Target, a sugar metabolism transcriptional regulator from Pseudomonadota (possibly a single domain of it): MILSELTGYLAEHGRVALKDLSYRFDASPDALRGMLATLERKGRIRRVEGGAACAATCSKCDPDAMETYEWLGQARPDADPSP

Starting antibody Fv, with heavy chain (HC) and light chain (LC) each numbered sequentially: VH: QVQLVQSGAEVKKPGSSVKVSCKASGYNVADDQIHWVRQAPGQGLEWIGYILDIVGHREYNQKFKDKATITADESTNTAYMELSSLRSEDTAVYYCARWSFYDSYWGQGTLVTVSS VL: DIQMTQSPSTLSASVGDRVTITCSASSSVDKLHWYQQKPGKAPKLLIYTASNLQSGVPARFSGSGSGTEFTLTISSLQPDDFATYYCHQRDGYSATFGQGTKVEVK

Modelled complex:
Amino acid sequence: MILSELTGYLAEHGRVALKDLSYRFDASPDALRGMLATLERKGRIRRVEGGAACAATCSKCDPDAMETYEWLGQARPDADPSP
Amino acid sequence: QVQLVQSGAEVKKPGSSVKVSCKASGYNVADDQIHWVRQAPGQGLEWIGYILDIVGHREYNQKFKDKATITADESTNTAYMELSSLRSEDTAVYYCARWSFYDSYWGQGTLVTVSS
Amino acid sequence: DIQMTQSPSTLSASVGDRVTITCSASSSVDKLHWYQQKPGKAPKLLIYTASNLQSGVPARFSGSGSGTEFTLTISSLQPDDFATYYCHQRDGYSATFGQGTKVEVK
Repeated sequence: MILSELTGYLAEHGRVALKDLSYRFDASPDALRGMLATLERKGRIRRVEGGAACAATCSKCDPDAMETYEWLGQARPDADPSP
Repeated sequence: QVQLVQSGAEVKKPGSSVKVSCKASGYNVADDQIHWVRQAPGQGLEWIGYILDIVGHREYNQKFKDKATITADESTNTAYMELSSLRSEDTAVYYCARWSFYDSYWGQGTLVTVSS
Repeated sequence: DIQMTQSPSTLSASVGDRVTITCSASSSVDKLHWYQQKPGKAPKLLIYTASNLQSGVPARFSGSGSGTEFTLTISSLQPDDFATYYCHQRDGYSATFGQGTKVEVK
């Protein structure tokens, strides 16, 4: 199930750019935003805007590359999930 | 265990339409991408598109955007692909598939034959 | 659109031969996959992400490459290996297959 795989990936990595999720799951950013919105409504993640340092010092940052999501600390119930 | 079982072979006339079904078992069809791929006789594999029904998202190969319509019905756990305005060059085996990072599951294929 | 060209298109080989198939992409591909297909059957995944052997696939199969050039190798061809092989890549917007390489009995 892609939603549980997405949840597990975020829990494992803590903070992940939308571009990296799109690469990992072979899903468009818009499809991922739909799923991420569900996790955000449930309080499992939050959207983190691009870092102030990047926004202040990097006028060439791709906005989608800077769109980042942070895991909010729910430990996974399964310590060793099988892929 | 994940299985995808497709509807049987179809023989159609030019100008008609066909709807191929792909019944999933072992998971909810809405919860993953379902891809459609075709293979004309003696030819290679050609991607048509996918649906991710949980968020109402679809992507199509531009070649097929006016030919194919991909849908899913969670109540029957079935994905569908409808082909319209059939022509003889649409004769092919059509596959549904679920792809993940480590795994690949395919239906058995559905032969659609378009002939006068 | 990433276009992928396999070489050769057809290969005649004998049992025991070392077989090499290449896939060239029009732009860089990070996750290239290899499929095997036999007549009347759906494709079967052999190698994911260039070099990772799928569970249950014999060790005589291997993959290598990065960027735009990728290789599938069968170290000692067996009778079960006569088939058509496809390279494949996808992202969230599209998916592409190479045109295929048919490995047939010499």

The site combines the target's N-terminus with the stretch from Y23 to M35, where a loop of D26, A27 and S28 links helical segments. Binder residues carry an HC or LC prefix, and target residues have none. Initially, HC D31 meets M1 and I2, while HC L52, HC V55 and HC H57 cover S28, A31, G34 and M35. HC Q33 and LC R90 engage D26, HC F101 lies against R24, LC D30 and LC K31 flank Y23, and LC Y93 rests on S28 and P29.

Every structure and outcome here is computed by structure prediction, with nothing measured in the laboratory. Each design is compared with the current lead, initially the starting Fv.

## Design 1: LC G92R

Changing G to R at LC position 92 gives a predicted loss. The glycine, in CDR-L3, only grazes D26, A27 and S28, and with arginine the complex cannot be modelled reliably. Despite the acidic D26 nearby, there may be too little room for a long cationic side chain.

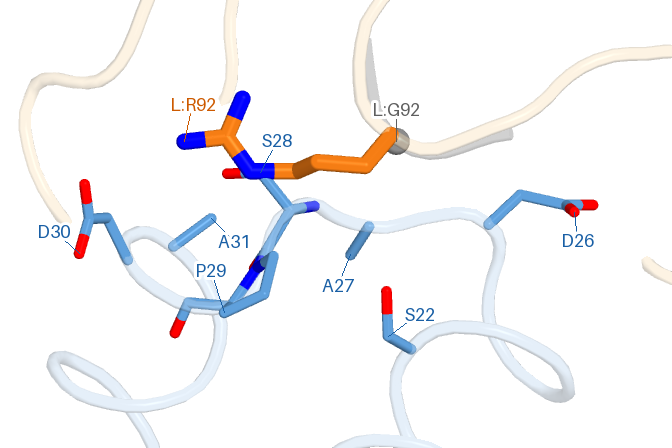
LC G92R overlaid on the earlier pose near D26, A27 and S28, with the old side chain in gray, the new one in orange and target residues in blue. In every panel, a dashed line is a polar contact in that particular model; the text goes by what most predictions agree on, which may be fewer bonds.

## Design 2: LC G92E

G to E at LC position 92 is predicted to be deleterious. The light touch on the D26 to S28 loop again gives way to an uncertain placement. Since both charges fare poorly, the position probably depends on glycine's small size or backbone freedom, and the glycine stays.

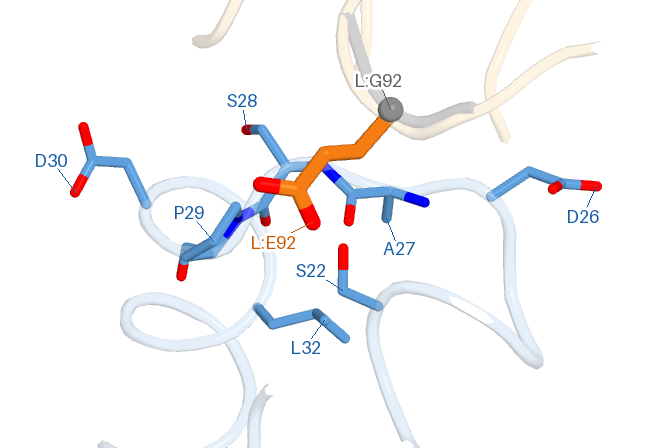
LC G92E overlaid on the earlier pose near D26, A27 and S28.

## Design 3: HC Y102I and LC K31D

Y to I at HC position 102, together with K to D at LC position 31, yields a predicted loss. HC Y102 in CDR-H3 only brushes R24, whereas LC K31 in CDR-L1 lies against Y23, hydrogen bonds to its backbone and forms a salt bridge with D26. No dependable binding mode emerges. An aspartate facing D26 could turn attraction into repulsion, although the effects of the paired edits cannot be separated.

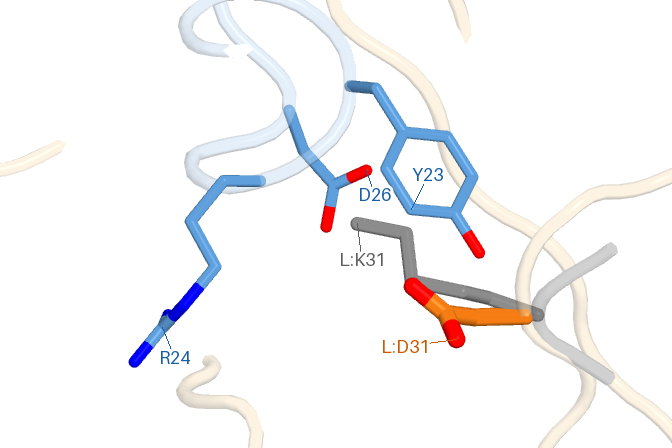
LC K31D overlaid on the earlier pose beside Y23, R24 and D26.

## Design 4: HC F101R and LC D30G

Combining F to R at HC position 101 with D to G at LC position 30 produces a large predicted gain. In CDR-H3, phenylalanine resting on R24 becomes an arginine close to that same positive charge, which does not readily explain the improvement. In CDR-L1, the aspartate's packing against Y23 is replaced by a backbone hydrogen bond to it. Removing an acid from the neighbourhood of D26 may help, but neither edit can be credited alone. Both pass into the current lead.

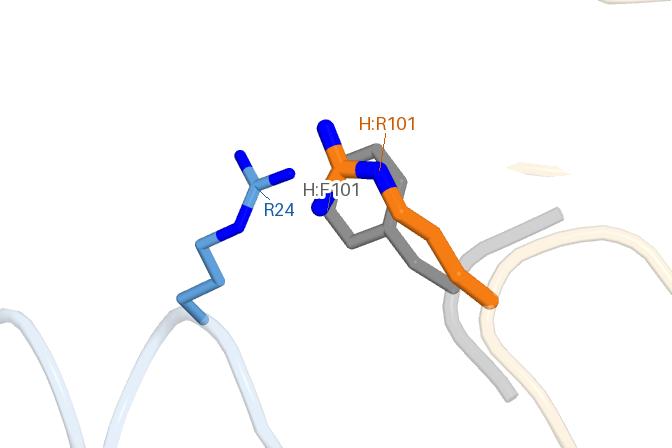
HC F101R beside R24.

## Design 5: HC E59D

A large predicted loss follows from E to D at HC position 59. This CDR-H2 glutamate makes only marginal contact with S28, yet shortening it by a methylene leaves the docking unresolved. The charge is unchanged, so reach or local geometry presumably matters, though so faint a contact does not account for the size of the effect.

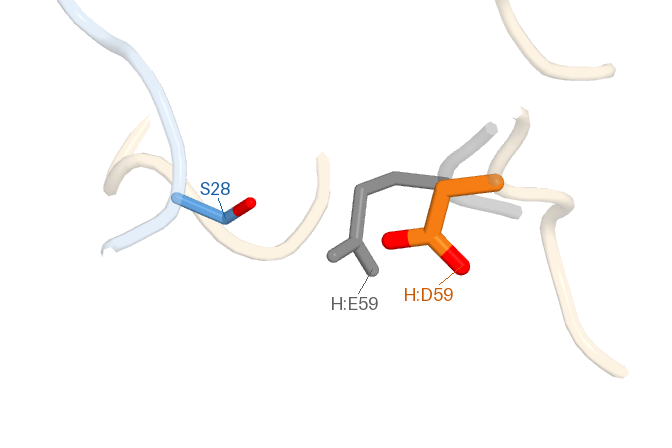
HC E59D near S28.

## Design 6: LC K31P and LC D91S

K to P at LC position 31 and D to S at LC position 91 are together predicted to be strongly deleterious. LC D91 in CDR-L3 scarcely reaches D26, while LC K31 holds both Y23 and D26. The variant has no trustworthy pose. Proline cannot reproduce the lysine's side-chain interactions and may distort CDR-L1, but the serine could also contribute.

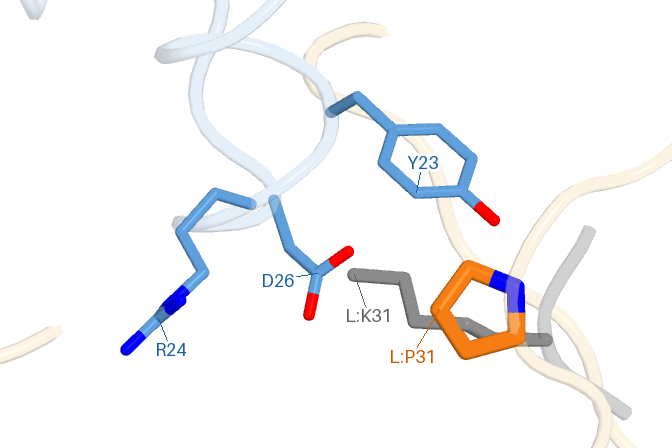
LC K31P beside Y23, R24 and D26.

## Design 7: HC S100R

S to R at HC position 100 is predicted to be beneficial. The serine in CDR-H3 has no persistent contact with the target, whereas the arginine forms a salt bridge with E5 in the N-terminal helix. Its length and positive charge appear to recruit an acidic partner without sacrificing an existing contact at this position. The current lead now includes HC R100.

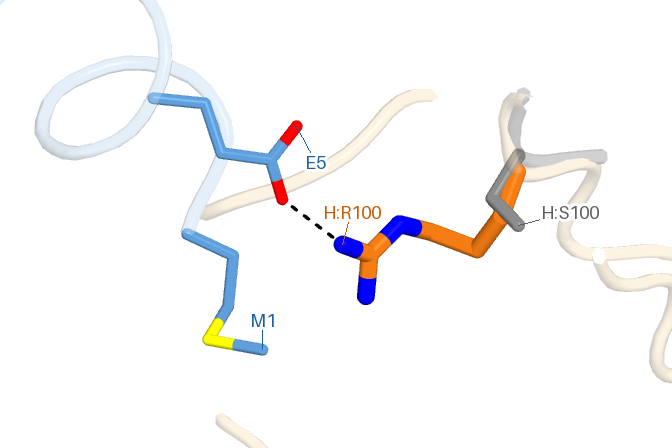
HC S100R with M1 and E5.

## Design 8: HC R101T

Changing R to T at HC position 101 brings a predicted loss. The arginine lies against R24 despite their like charges, and threonine hardly reaches it. Relieving the apparent repulsion is therefore not enough to help. Reduced packing could be responsible, or a β-branched residue may sit poorly in this loop.

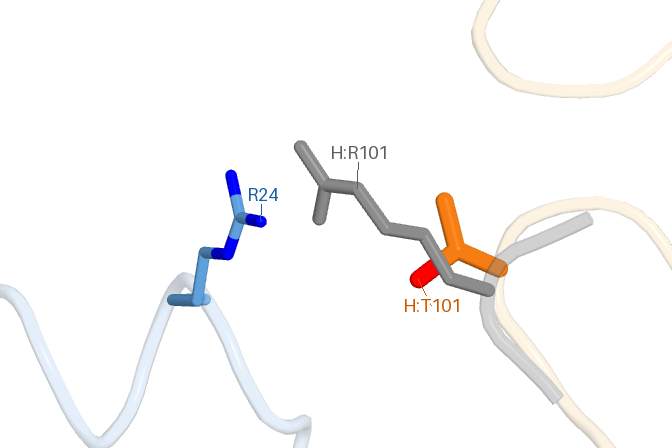
HC R101T beside R24.

## Design 9: HC R101G

R to G at HC position 101 is predicted to be neutral. Glycine gives up the contact with R24. Elsewhere, HC D32 loses its packing on M1 and its hydrogen bond to the I2 backbone, and LC G30 loses its bond to Y23. HC R100, however, settles against I2 and E5, perhaps compensating. Packing on R24 thus seems dispensable, which makes branching the likelier explanation for threonine's cost. The current lead keeps the arginine.

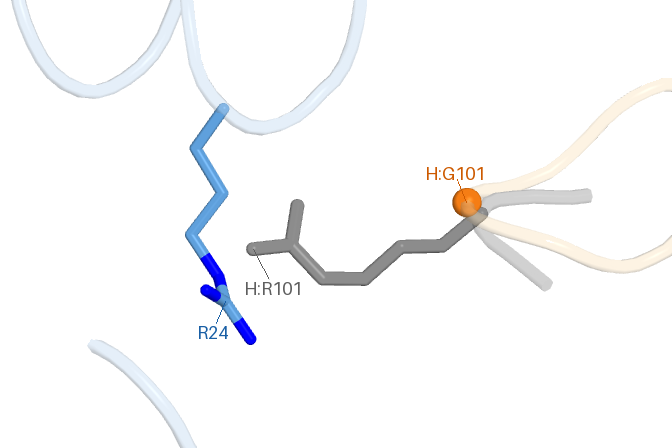
HC R101G near R24.

## Design 10: HC Y50S

For Y to S at HC position 50, the result is a predicted loss. The CDR-H2 tyrosine just skims A27 and S28, and serine has no lasting contact. HC H57 gains packing on the target's D30, but HC Q33 loses its hydrogen bond to the D26 backbone and HC V55 leaves A31. The aromatic ring plausibly supports its neighbours more than its own slight contact suggests.

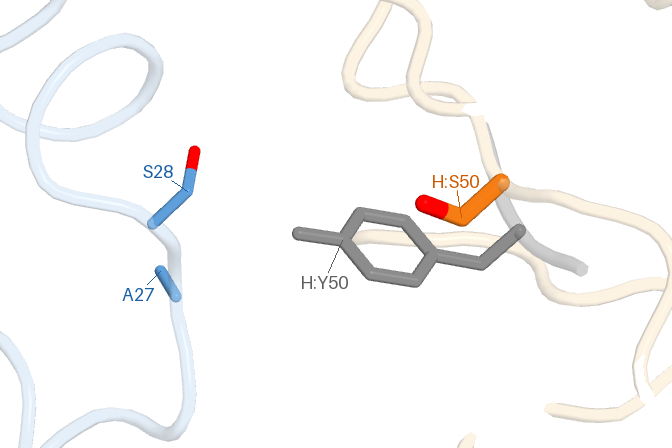
HC Y50S near A27 and S28.

## Design 11: LC K31R

K to R at LC position 31 is predicted to be strongly deleterious. Lysine's interactions with Y23 and D26 give way to a complex that cannot be placed with confidence. Positive charge alone is evidently insufficient. The compact ammonium group may fit between the Y23 backbone and D26 in a way that a broad, planar guanidinium cannot.

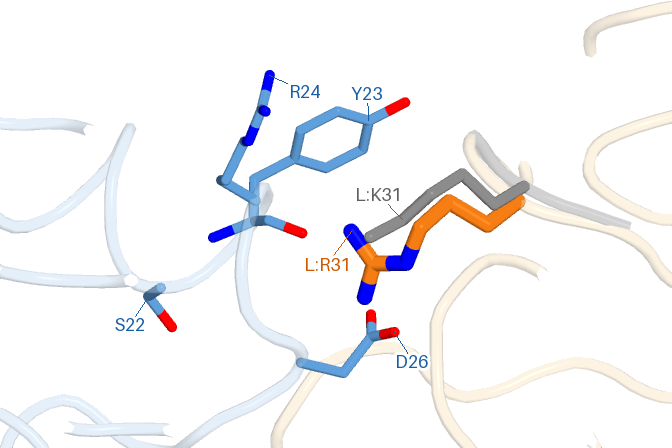
LC K31R overlaid on the earlier pose beside Y23, R24 and D26.

## Design 12: HC R101K

R to K at HC position 101 proves neutral in the prediction. Lysine keeps a positive charge near R24, though the arginine's packing is no longer seen. With glycine also tolerated, this position seems to need no specific interaction with R24. The current lead is unchanged.

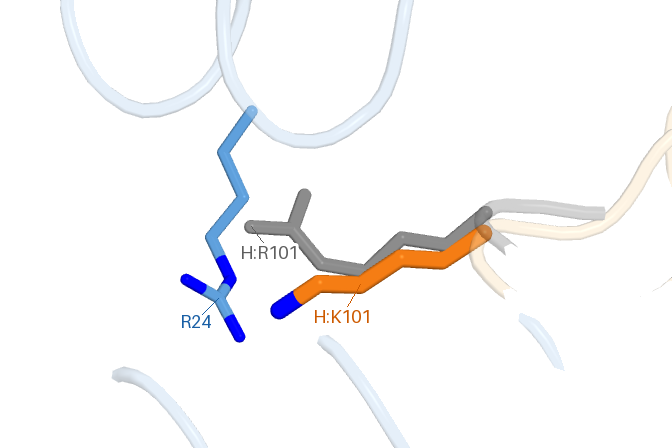
HC R101K beside R24.

## Design 13: HC Q33L

Q to L at HC position 33 gives a predicted gain. In CDR-H1, the glutamine's hydrogen bond to the D26 backbone is exchanged for leucine packing on A27, a natural nonpolar partner. New contacts gather around S28: HC Y50 hydrogen bonds to its backbone, HC E59 packs against it, and LC G92 makes a backbone-to-backbone hydrogen bond with it.

Meanwhile, HC D32 releases M1, HC V55 releases A31, and LC G30 loses its bond to Y23. A closer fit around the central loop apparently outweighs these peripheral losses, and the edit joins the current lead.

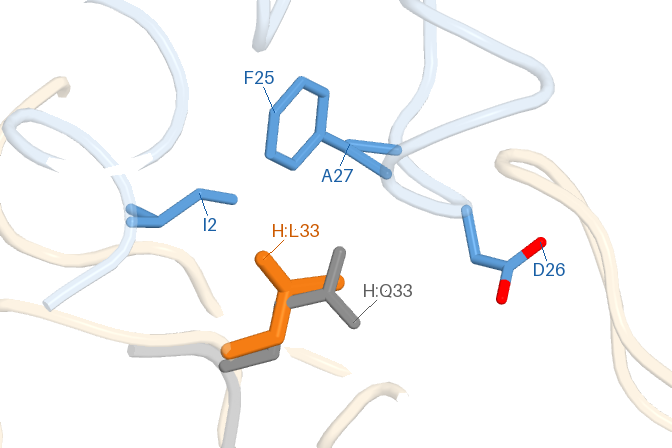
HC Q33L with F25, D26 and A27.

## Design 14: HC Y50S and LC Y93I

Pairing Y to S at HC position 50 with Y to I at LC position 93 leads to a large predicted loss. HC Y50 now bonds to the S28 backbone, and LC Y93 in CDR-L3 covers S28 and P29. Without these rings, no reliable pose is found. Both sides of the grip on S28 are probably disturbed, but each edit's share is unclear.

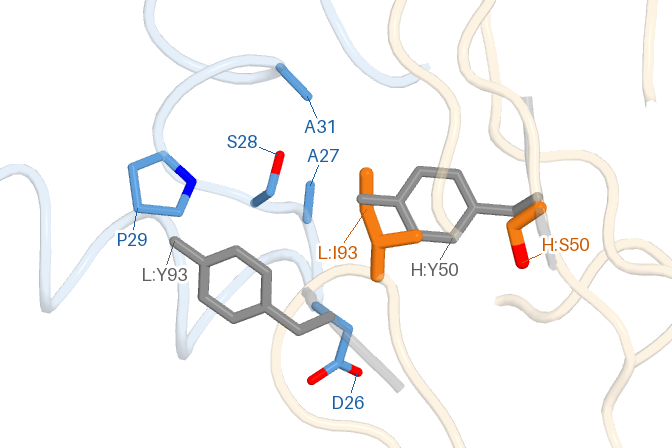
LC Y93I and HC Y50S overlaid on the earlier pose around A27, S28 and P29.

## Design 15: HC Y50S with HC L33

On its own, Y to S at HC position 50 is predicted to be strongly deleterious. Serine loses the tyrosine's hydrogen bond to the S28 backbone, the pose shifts, and HC H57, HC E59 and LC G92 all lose their contacts with S28. The cost exceeds that in design 10, suggesting that the tyrosine matters more once it belongs to this network. This edit alone can account for a large loss, so design 14 says little about LC Y93I.

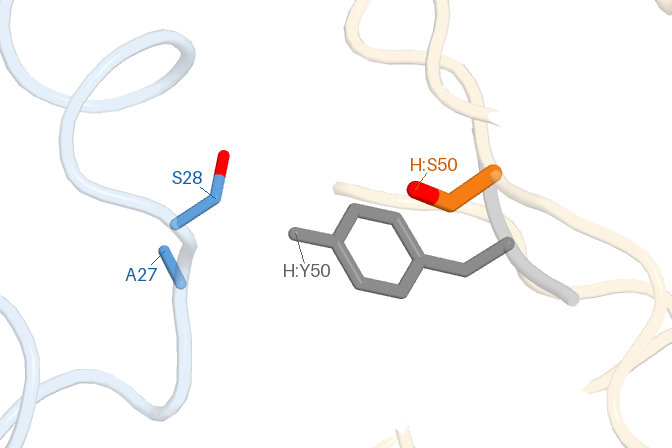
HC Y50S near A27 and S28.

## What the target favors

The best overall is design 13, carrying HC Q33L, HC S100R, HC F101R and LC D30G. It has a confidently modelled interface and a large predicted gain over the start.

Final sequence: VH: QVQLVQSGAEVKKPGSSVKVSCKASGYNVADDLIHWVRQAPGQGLEWIGYILDIVGHREYNQKFKDKATITADESTNTAYMELSSLRSEDTAVYYCARWRRYDSYWGQGTLVTVSS VL: DIQMTQSPSTLSASVGDRVTITCSASSSVGKLHWYQQKPGKAPKLLIYTASNLQSGVPARFSGSGSGTEFTLTISSLQPDDFATYYCHQRDGYSATFGQGTKVEVK

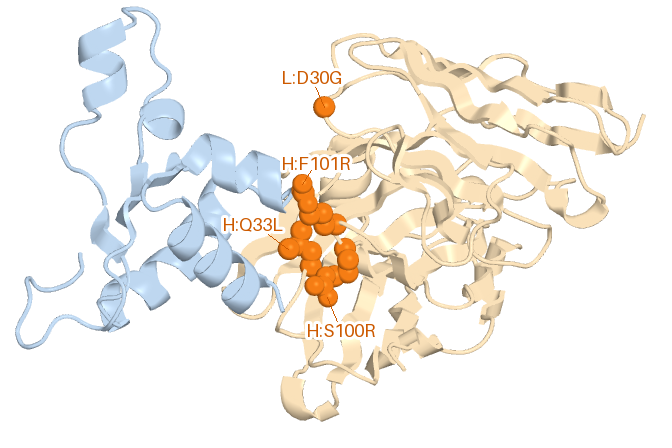
The final complex, with the target in pale blue, the binder in pale orange and side chains that differ from the start as orange spheres.

The predictions favor a close fit around the D26 to S28 loop: nonpolar leucine at HC 33 against A27, tyrosine at HC 50 reaching the S28 backbone, full-length glutamate at HC 59, and glycine at LC 92. They also favor positive side chains facing the target's acids, with arginine at HC 100 for E5 and lysine at LC 31 for D26 and Y23. Glycine at LC 30 is supported only in combination with HC R101, and HC 101 itself accepts arginine, lysine or glycine.

The modelled interface also rests on HC D31 at the N-terminus, HC L52 and HC V55 on M35, HC H57 and LC Y93 around S28, and LC R90 on D26, although no edit isolates their contributions. The predictions argue against bulky charged residues at LC 92, serine at HC 50, threonine at HC 101, and even the conservative substitutions of aspartate at HC 59 and arginine at LC 31.